# Meeting a Histidine Cluster: Lessons from One Minibinder

Histidine is an awkward neighbor. Its ring can stack like an aromatic, form hydrogen bonds like a polar group, and sometimes carry a positive charge. A binder for a surface holding several histidines has to satisfy all of that at once, while also fitting the small alanines and exposed loop backbone around them.

The target here is a DUF4399 domain-containing protein from Burkholderiales. The binder is a 93-residue helical minibinder. Every structure and outcome below was computed by a prediction model; nothing was measured at the bench.

Target sequence: MRGVSFDGLSTQKERAMLYNKWLAGAFTAAALFASASAHAEARVYFVEPADGASVSSPVHVKFGLEGDIVLRPAGDMTPHTGHHHLLIDGKPVARGDVIPANDHSLHFGKPQTETEVRLSPGRHTLTLQFGDGAHRSYGPEMSQTITVNVK

Starting binder sequence: MTEEELEELVKEEVPELVEKIKDMSDEELEEIVKKALRELGIDPDKPENKGIYDAWLWVLAYVRNNAKKPINYDNFSPAEFKMLLELLEVVKQ

The predicted pose of the binder on its target:
Amino acid sequence: MRGVSFDGLSTQKERAMLYNKWLAGAFTAAALFASASAHAEARVYFVEPADGASVSSPVHVKFGLEGDIVLRPAGDMTPHTGHHHLLIDGKPVARGDVIPANDHSLHFGKPQTETEVRLSPGRHTLTLQFGDGAHRSYGPEMSQTITVNVK
Amino acid sequence: MTEEELEELVKEEVPELVEKIKDMSDEELEEIVKKALRELGIDPDKPENKGIYDAWLWVLAYVRNNAKKPINYDNFSPAEFKMLLELLEVVKQ
Repeated sequence: MRGVSFDGLSTQKERAMLYNKWLAGAFTAAALFASASAHAEARVYFVEPADGASVSSPVHVKFGLEGDIVLRPAGDMTPHTGHHHLLIDGKPVARGDVIPANDHSLHFGKPQTETEVRLSPGRHTLTLQFGDGAHRSYGPEMSQTITVNVK
Repeated sequence: MTEEELEELVKEEVPELVEKIKDMSDEELEEIVKKALRELGIDPDKPENKGIYDAWLWVLAYVRNNAKKPINYDNFSPAEFKMLLELLEVVKQ
């Protein structure tokens, strides 16, 4: 009478309820860890220049990185690693999309955290985009766009 | 080979790669990458190799797309230098 008889169902329901209480306890602890991890999200940002800054060309640009993410060379496929891209007059790249490989899209594959950029006079946007070792975007949440006014 | 020696070799050899690919289509670059990976025993059509394929294609496309300007080699990793040299050998075939 193992399994699904009404008597067996009642006994199995009691054992399943005990196992579910065990799983619920483990699940609650796992959920607590997941909540703590969610609060330590990674981000990228410009250390300089400031958003809206008036600057001269060449513009010194410095990148910041924080959270559960590690700066590694281009080509390194280790999870939770990557390197910076700088998109001149570009936009944040959707998660998983390949970051553009054109002359307005600079990558810093050694990896680097700063550069000098030659910009024509006028208004430009600079988008810092984090990418993995295959140059696929971590998404707009791992980006920052600033505006600069180049003299 | 040291990273410095690798970078110097790339600076000497990559101009030939640039000249050979500057007018190629995206499809031609994809076939070069696939050939290079297959010669290394890596099947570019397997899903688990998508990241490797994308990395190699990106580097080759970058070099083609920037063919009219001096390439800034300071931006490449040692792995990317090795990719460029292997891609050149395939293109020379």

The starting design, the first baseline, meets the target mainly through its helix 3, the loop that follows, and the start of helix 4. In each trial, mutations were made to the current baseline, and the result replaced it only if predicted to be better.

## Glu80 and the histidines

Trial 1 was E80R, at the start of the binder's helix 4. The mutation was predicted to be strongly deleterious, so the baseline stayed. Glu80 had packed on the target's Ala74 and His107 and hydrogen-bonded to His107 and His135. With arginine, the model found no placement it trusted, so no new contacts can be read. A likely reason is charge: an acid suits histidines, which can be positive, whereas arginine would tend to repel them.

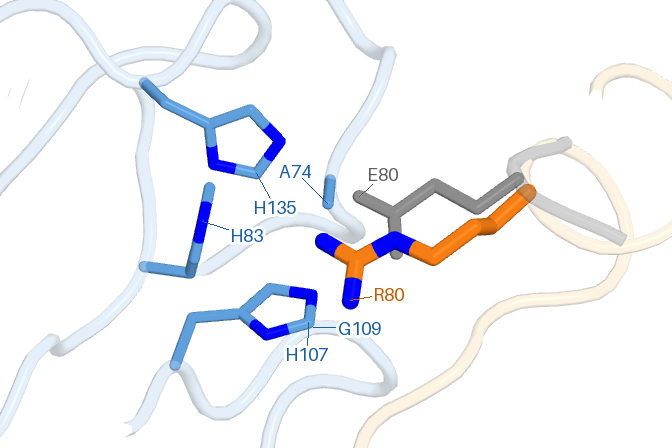
Close-up of E80R laid onto the earlier pose, with the old side chain in gray, the new one in orange, and target residues Ala74, His83, His107, Gly109 and His135 in blue. Only one of the repeated predictions is pictured each time, with dashes for its possible hydrogen bonds; a bond that most other predictions lack is treated as absent in the text.

## The loop beside His107

Trial 2 combined E7Q in helix 1, N75D in the loop and F81D in helix 4. Computed binding was essentially unchanged, and the baseline was kept. Glu7 and Phe81 had only grazed the target's Lys110; Gln7 still did, while Asp81 made no steady contact. Asn75 was the busier residue. Its backbone bonded to His107 and Gly109, and its side chain to the His107 backbone and to Gln112. Asp75 kept the backbone bonds but lost those from the side chain. The backbone pairing may matter more here than the side chain's own bonds, though three simultaneous changes could hide offsetting effects.

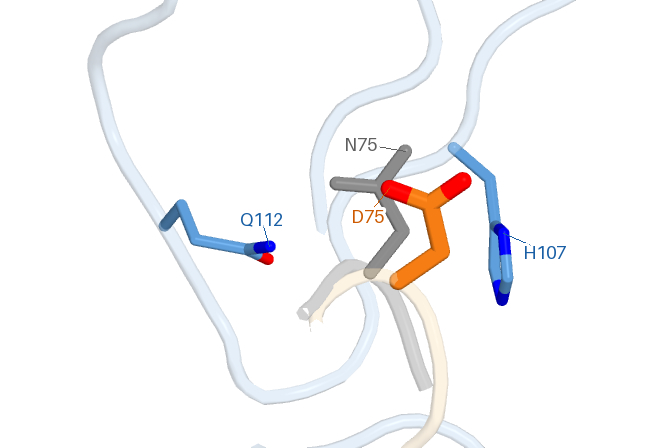
Close-up of N75D, with the old binder laid onto the new pose and target residues His107 and Gln112 drawn.

Trial 3 brought together N65L at the end of helix 3, F76V in the loop and A79S in helix 4. This trio was much less likely to bind, by the model, and was dropped. Asn65's side chain had hydrogen-bonded to the backbone of the target's Ala101; leucine cannot, and only grazed it. Val76 lost Phe76's packing on His107, while Ser79 stayed at the margin, near Ala74 and Gly75. The binder also shifted, costing Trp58 its packing on His85 and Glu80 its bond to His107. Losing both a polar anchor and an aromatic one may explain the drop, but the trial cannot divide the blame.

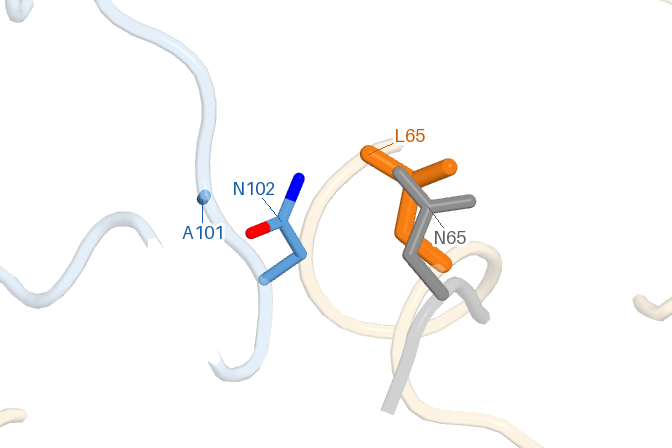
Close-up of N65L, with target residues Ala101 and Asn102 drawn.

Trial 4 paired F76V with two helix 4 mutations, E80F and F81M. The modelled interface deteriorated badly, and the baseline again stood. No confident placement emerged, so only the old contacts can be discussed. Phe76 had packed on His107 while its backbone bonded to Lys110, and Glu80 had bonded to two histidines. Phenylalanine at 80 could still stack on a histidine, but it offers neither charge nor side-chain hydrogen bonds. That loss is a plausible contributor, not an isolated cause.

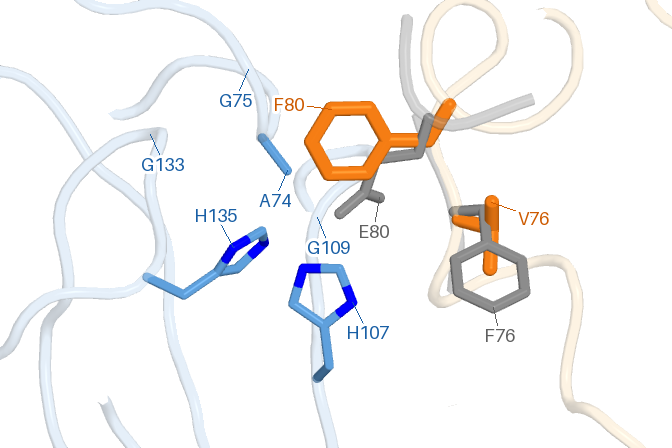
Close-up of E80F and F76V, with target residues Ala74, Gly75, His107, Gly109, Gly133 and His135 drawn.

## Lys69 and Asp103, with Glu80 again

Trial 5 joined V59H in helix 3, K69F in the following loop and E80Q. Together they were predicted to weaken binding greatly, and none was carried forward. Val59 had only brushed the target's His135, Lys69 had formed a salt bridge with Asp103, and Glu80 had held its histidines. The new pose was too uncertain to interpret. Glutamine keeps much of glutamate's shape and polarity but not its charge, and phenylalanine removes the charge at 69, so lost electrostatics may have contributed.

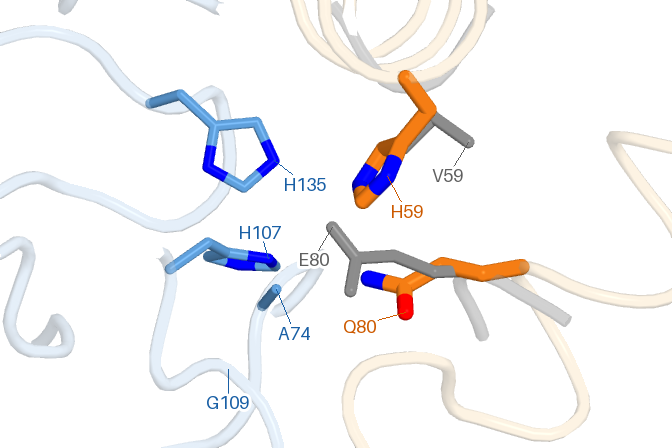
Close-up of E80Q and V59H, with target residues Ala74, His107, Gly109 and His135 drawn.

Trial 6 tested K69Y alone. It came out neutral, and the baseline did not change. The salt bridge between Lys69 and the target's Asp103 gave way to packing of Tyr69 against that same residue. The new contact apparently made up for the lost charge pair, which suggests that this position has some freedom.

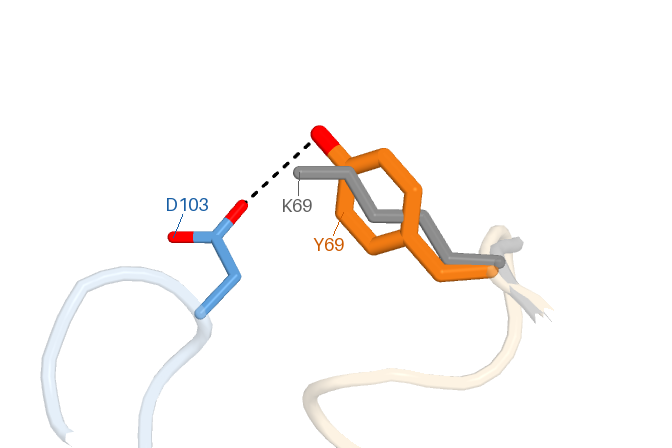
Close-up of K69Y, with the old binder laid onto the new pose and target residue Asp103 drawn.

Trial 7 returned to helix 4 with E80K. Computed binding went down sharply, leaving the baseline in place. As with arginine, there was no trustworthy pose to replace Glu80's contacts with Ala74, His107 and His135. Both single mutations that put a positive charge here fared very poorly, in keeping with a preference for an acid beside the histidines.

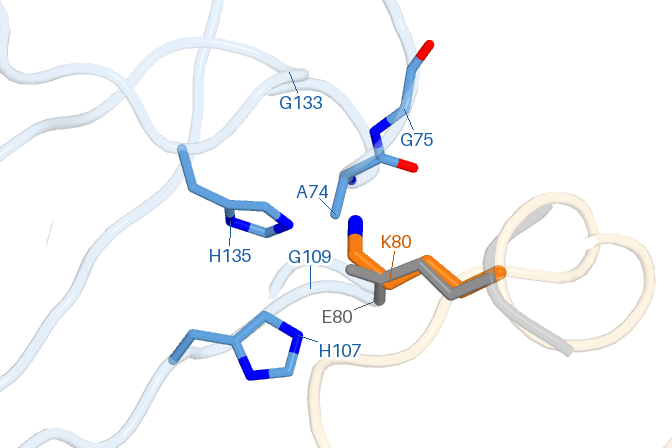
Close-up of E80K laid onto the earlier pose, with target residues Ala74, Gly75, His107, Gly109, Gly133 and His135 drawn.

## Trp58 and Ala55 on helix 3

Trial 8 was W58H, in the middle of the interface. The model judged it far less likely to bind, and Trp58 was retained. That tryptophan had packed on the target's His85, Ala101, His107 and His135, and its side chain had hydrogen-bonded to the backbone of Ile99. Histidine is also aromatic, but smaller and more polar, so it probably cannot cover the same area. The model settled on no dependable pose for it.

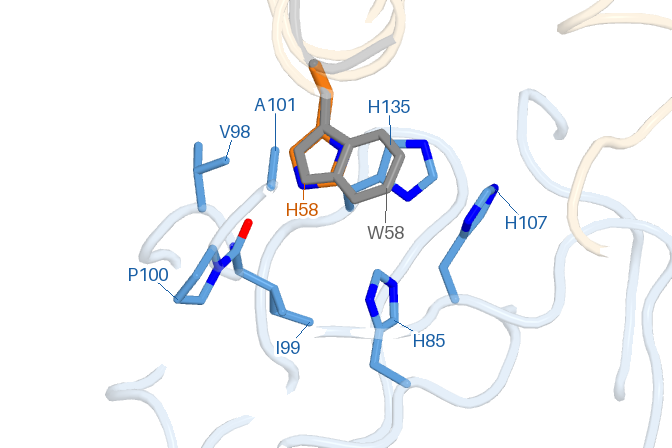
Close-up of W58H laid onto the earlier pose, with target residues His85, Val98, Ile99, Pro100, Ala101, His107 and His135 drawn.

Trial 9 was A55T, one turn earlier on the same helix. Small as it looks, this mutation was predicted to be highly deleterious, and alanine stayed. Ala55 had packed on the target's Ala134. Thr55 instead came loosely near Gly75, Met77, Gly133, Ala134 and His135, without firm packing on any. The added bulk and hydroxyl group may be poorly suited to a close contact between two alanines.

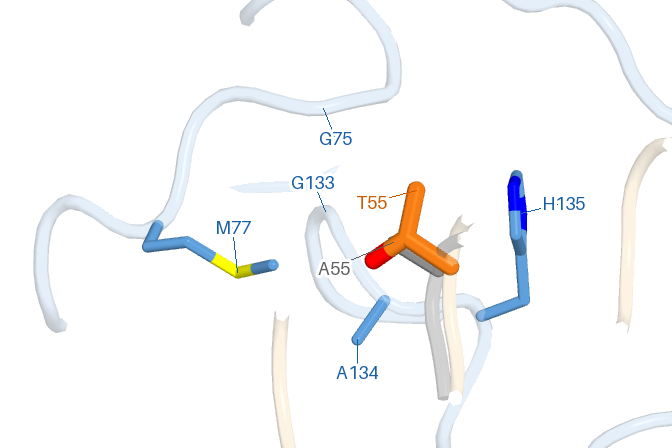
Close-up of A55T, with target residues Gly75, Met77, Gly133, Ala134 and His135 drawn.

## Residues 62, 75 and 76

Trial 10 combined E27K in helix 2, Y62F in helix 3 and N75Q in the loop. The modelled interface improved, and all three mutations entered the new baseline. Residue 27 had no steady target contact before or after. Phe62 kept Tyr62's packing on Ala101 without the hydroxyl. Gln75 kept its backbone bonds to His107 and Gly109 and its side-chain bond to the His107 backbone; it lost the bond to Gln112 but added packing on Leu106. The longer side chain's extra reach is a reasonable explanation, though the gain belongs to the trio.

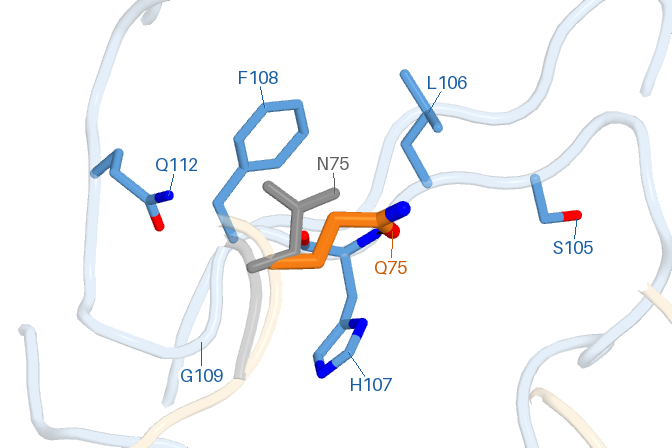
Close-up of N75Q, with target residues Ser105, Leu106, His107, Phe108, Gly109 and Gln112 drawn.

Trial 11 built on that baseline with G51L in helix 3 and D74Q and Q75L in the loop. Binding was predicted to be weaker, so all three were left out. Leu51 gained packing on the target's Met77, Ala134 and Arg136, and Gln74 packed on Lys110 while keeping its backbone bond to Gln112. Leu75, however, lost both hydrogen bonds to His107, retaining only packing and the backbone bond to Gly109. More packing did not rescue the design; the lost polar contacts at 75 may be why.

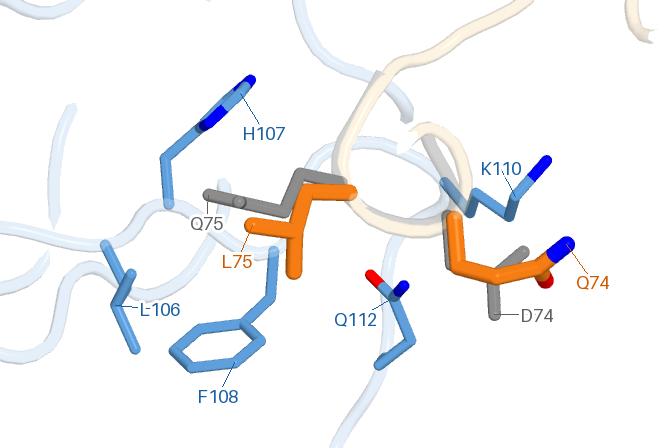
Close-up of Q75L and D74Q, with the old binder laid onto the new pose and target residues Leu106, His107, Phe108, Lys110 and Gln112 drawn.

Trial 12 was F76M, tested alone. It was predicted to be deleterious, and Phe76 remained. The phenylalanine's packing on His107 and its backbone bond to Lys110 faded to loose proximity. Trp58 also lost its packing on His85, and Gln75 its side-chain bond to His107. New contacts with the target's Trp22 and Arg15 did not compensate. Methionine is greasy but not aromatic, so a flat ring seems to suit His107 better.

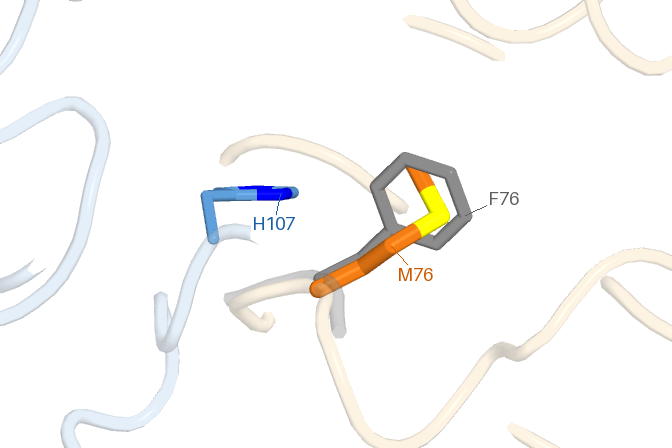
Close-up of F76M, with the old binder laid onto the new pose and target residue His107 drawn.

## Along the face of helix 3

Trial 13 changed three helix 3 residues: A55N, W58Q and N66K. Computed binding collapsed, and the baseline was untouched. Ala55 had packed on Ala134, Trp58 on the histidines and Ala101, and Asn66 on Asp103. No reliable pose replaced them. Glutamine lacks tryptophan's broad aromatic surface, a likely part of the problem, but the effect of Lys66 cannot be separated out.

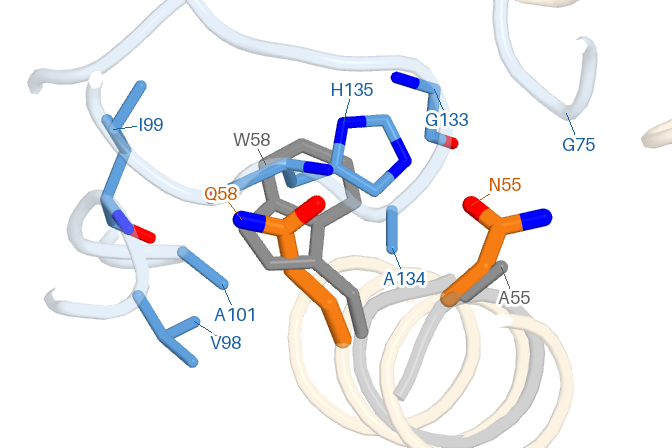
Close-up of W58Q and A55N laid onto the earlier pose, with target residues Gly75, Val98, Ile99, Ala101, Gly133, Ala134 and His135 drawn.

Trial 14 was A61Q. It made no real difference by the model, and the baseline kept its alanine. Both side chains merely skirted the target's Ala101, so a longer polar group at this edge probably had little to gain or disturb.

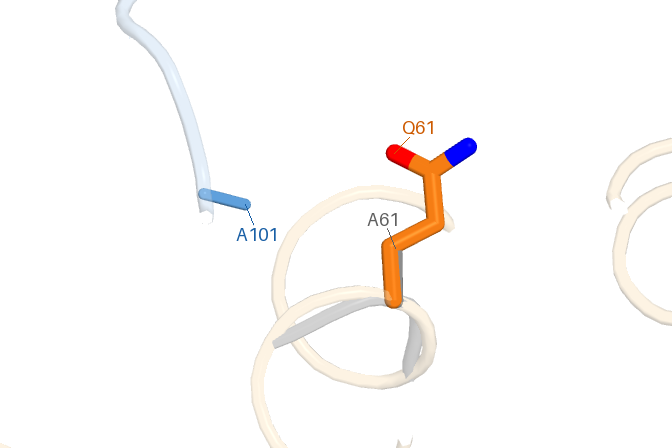
Close-up of A61Q, with the old binder laid onto the new pose and target residue Ala101 drawn.

Trial 15 was D54V. This single mutation was predicted to be beneficial, and it joined the baseline. Asp54 had sat loosely near the target's Ala134 and Arg136; Val54 packed on Ala134. A compact nonpolar side chain probably suits that alanine better than a charged one.

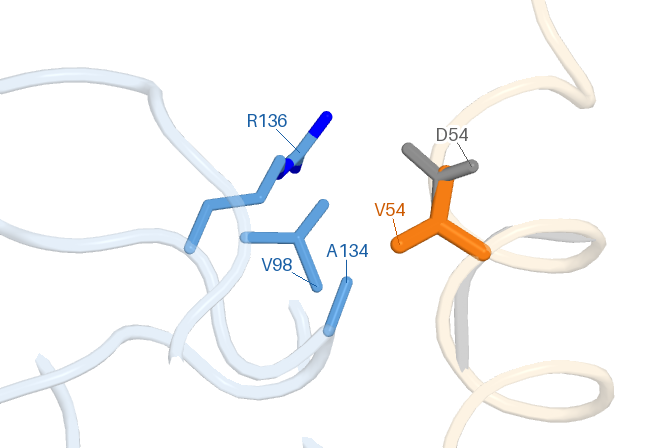
Close-up of D54V, with the old binder laid onto the new pose and target residues Val98, Ala134 and Arg136 drawn.

The best design overall is therefore the one from trial 15, carrying E27K, D54V, Y62F and N75Q. It is predicted to bind better than the start, with a confidently modelled interface.

Final binder sequence: MTEEELEELVKEEVPELVEKIKDMSDKELEEIVKKALRELGIDPDKPENKGIYVAWLWVLAFVRNNAKKPINYDQFSPAEFKMLLELLEVVKQ

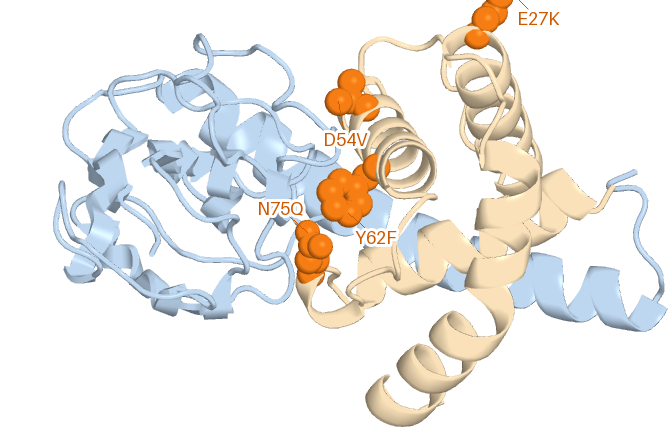
The whole final complex, with the target in pale blue, the binder in pale orange, and the side chains that differ from the start as orange spheres.

## What this target wants from a binder

The predictions favor a broad aromatic at the center. Trp58 spans His85, Ala101, His107 and His135, and histidine alone was a poor substitute. Phe76 adds a second ring against His107; methionine alone was worse, and valine appeared only in failed combinations.

Position 80 favors glutamate. Lysine and arginine are best avoided there, while glutamine and phenylalanine look doubtful, having been tried only alongside other mutations.

Near Ala134, the predictions favor small, nonpolar side chains: alanine at 55, not threonine, and valine at 54. At 75, a side chain that can hydrogen-bond while the loop backbone pairs with His107 and Gly109 looks useful. Glutamine was in the improved trio, aspartate in a neutral one and leucine in a worse one, so that lesson is tentative. Asn65, bonded to the Ala101 backbone, is worth keeping on similarly mixed evidence.

Elsewhere there is more room. Position 69 accepted lysine or tyrosine beside Asp103, and position 61 accepted alanine or glutamine. The broader caution is that extra contacts at the edge did not make up for contacts lost around His107.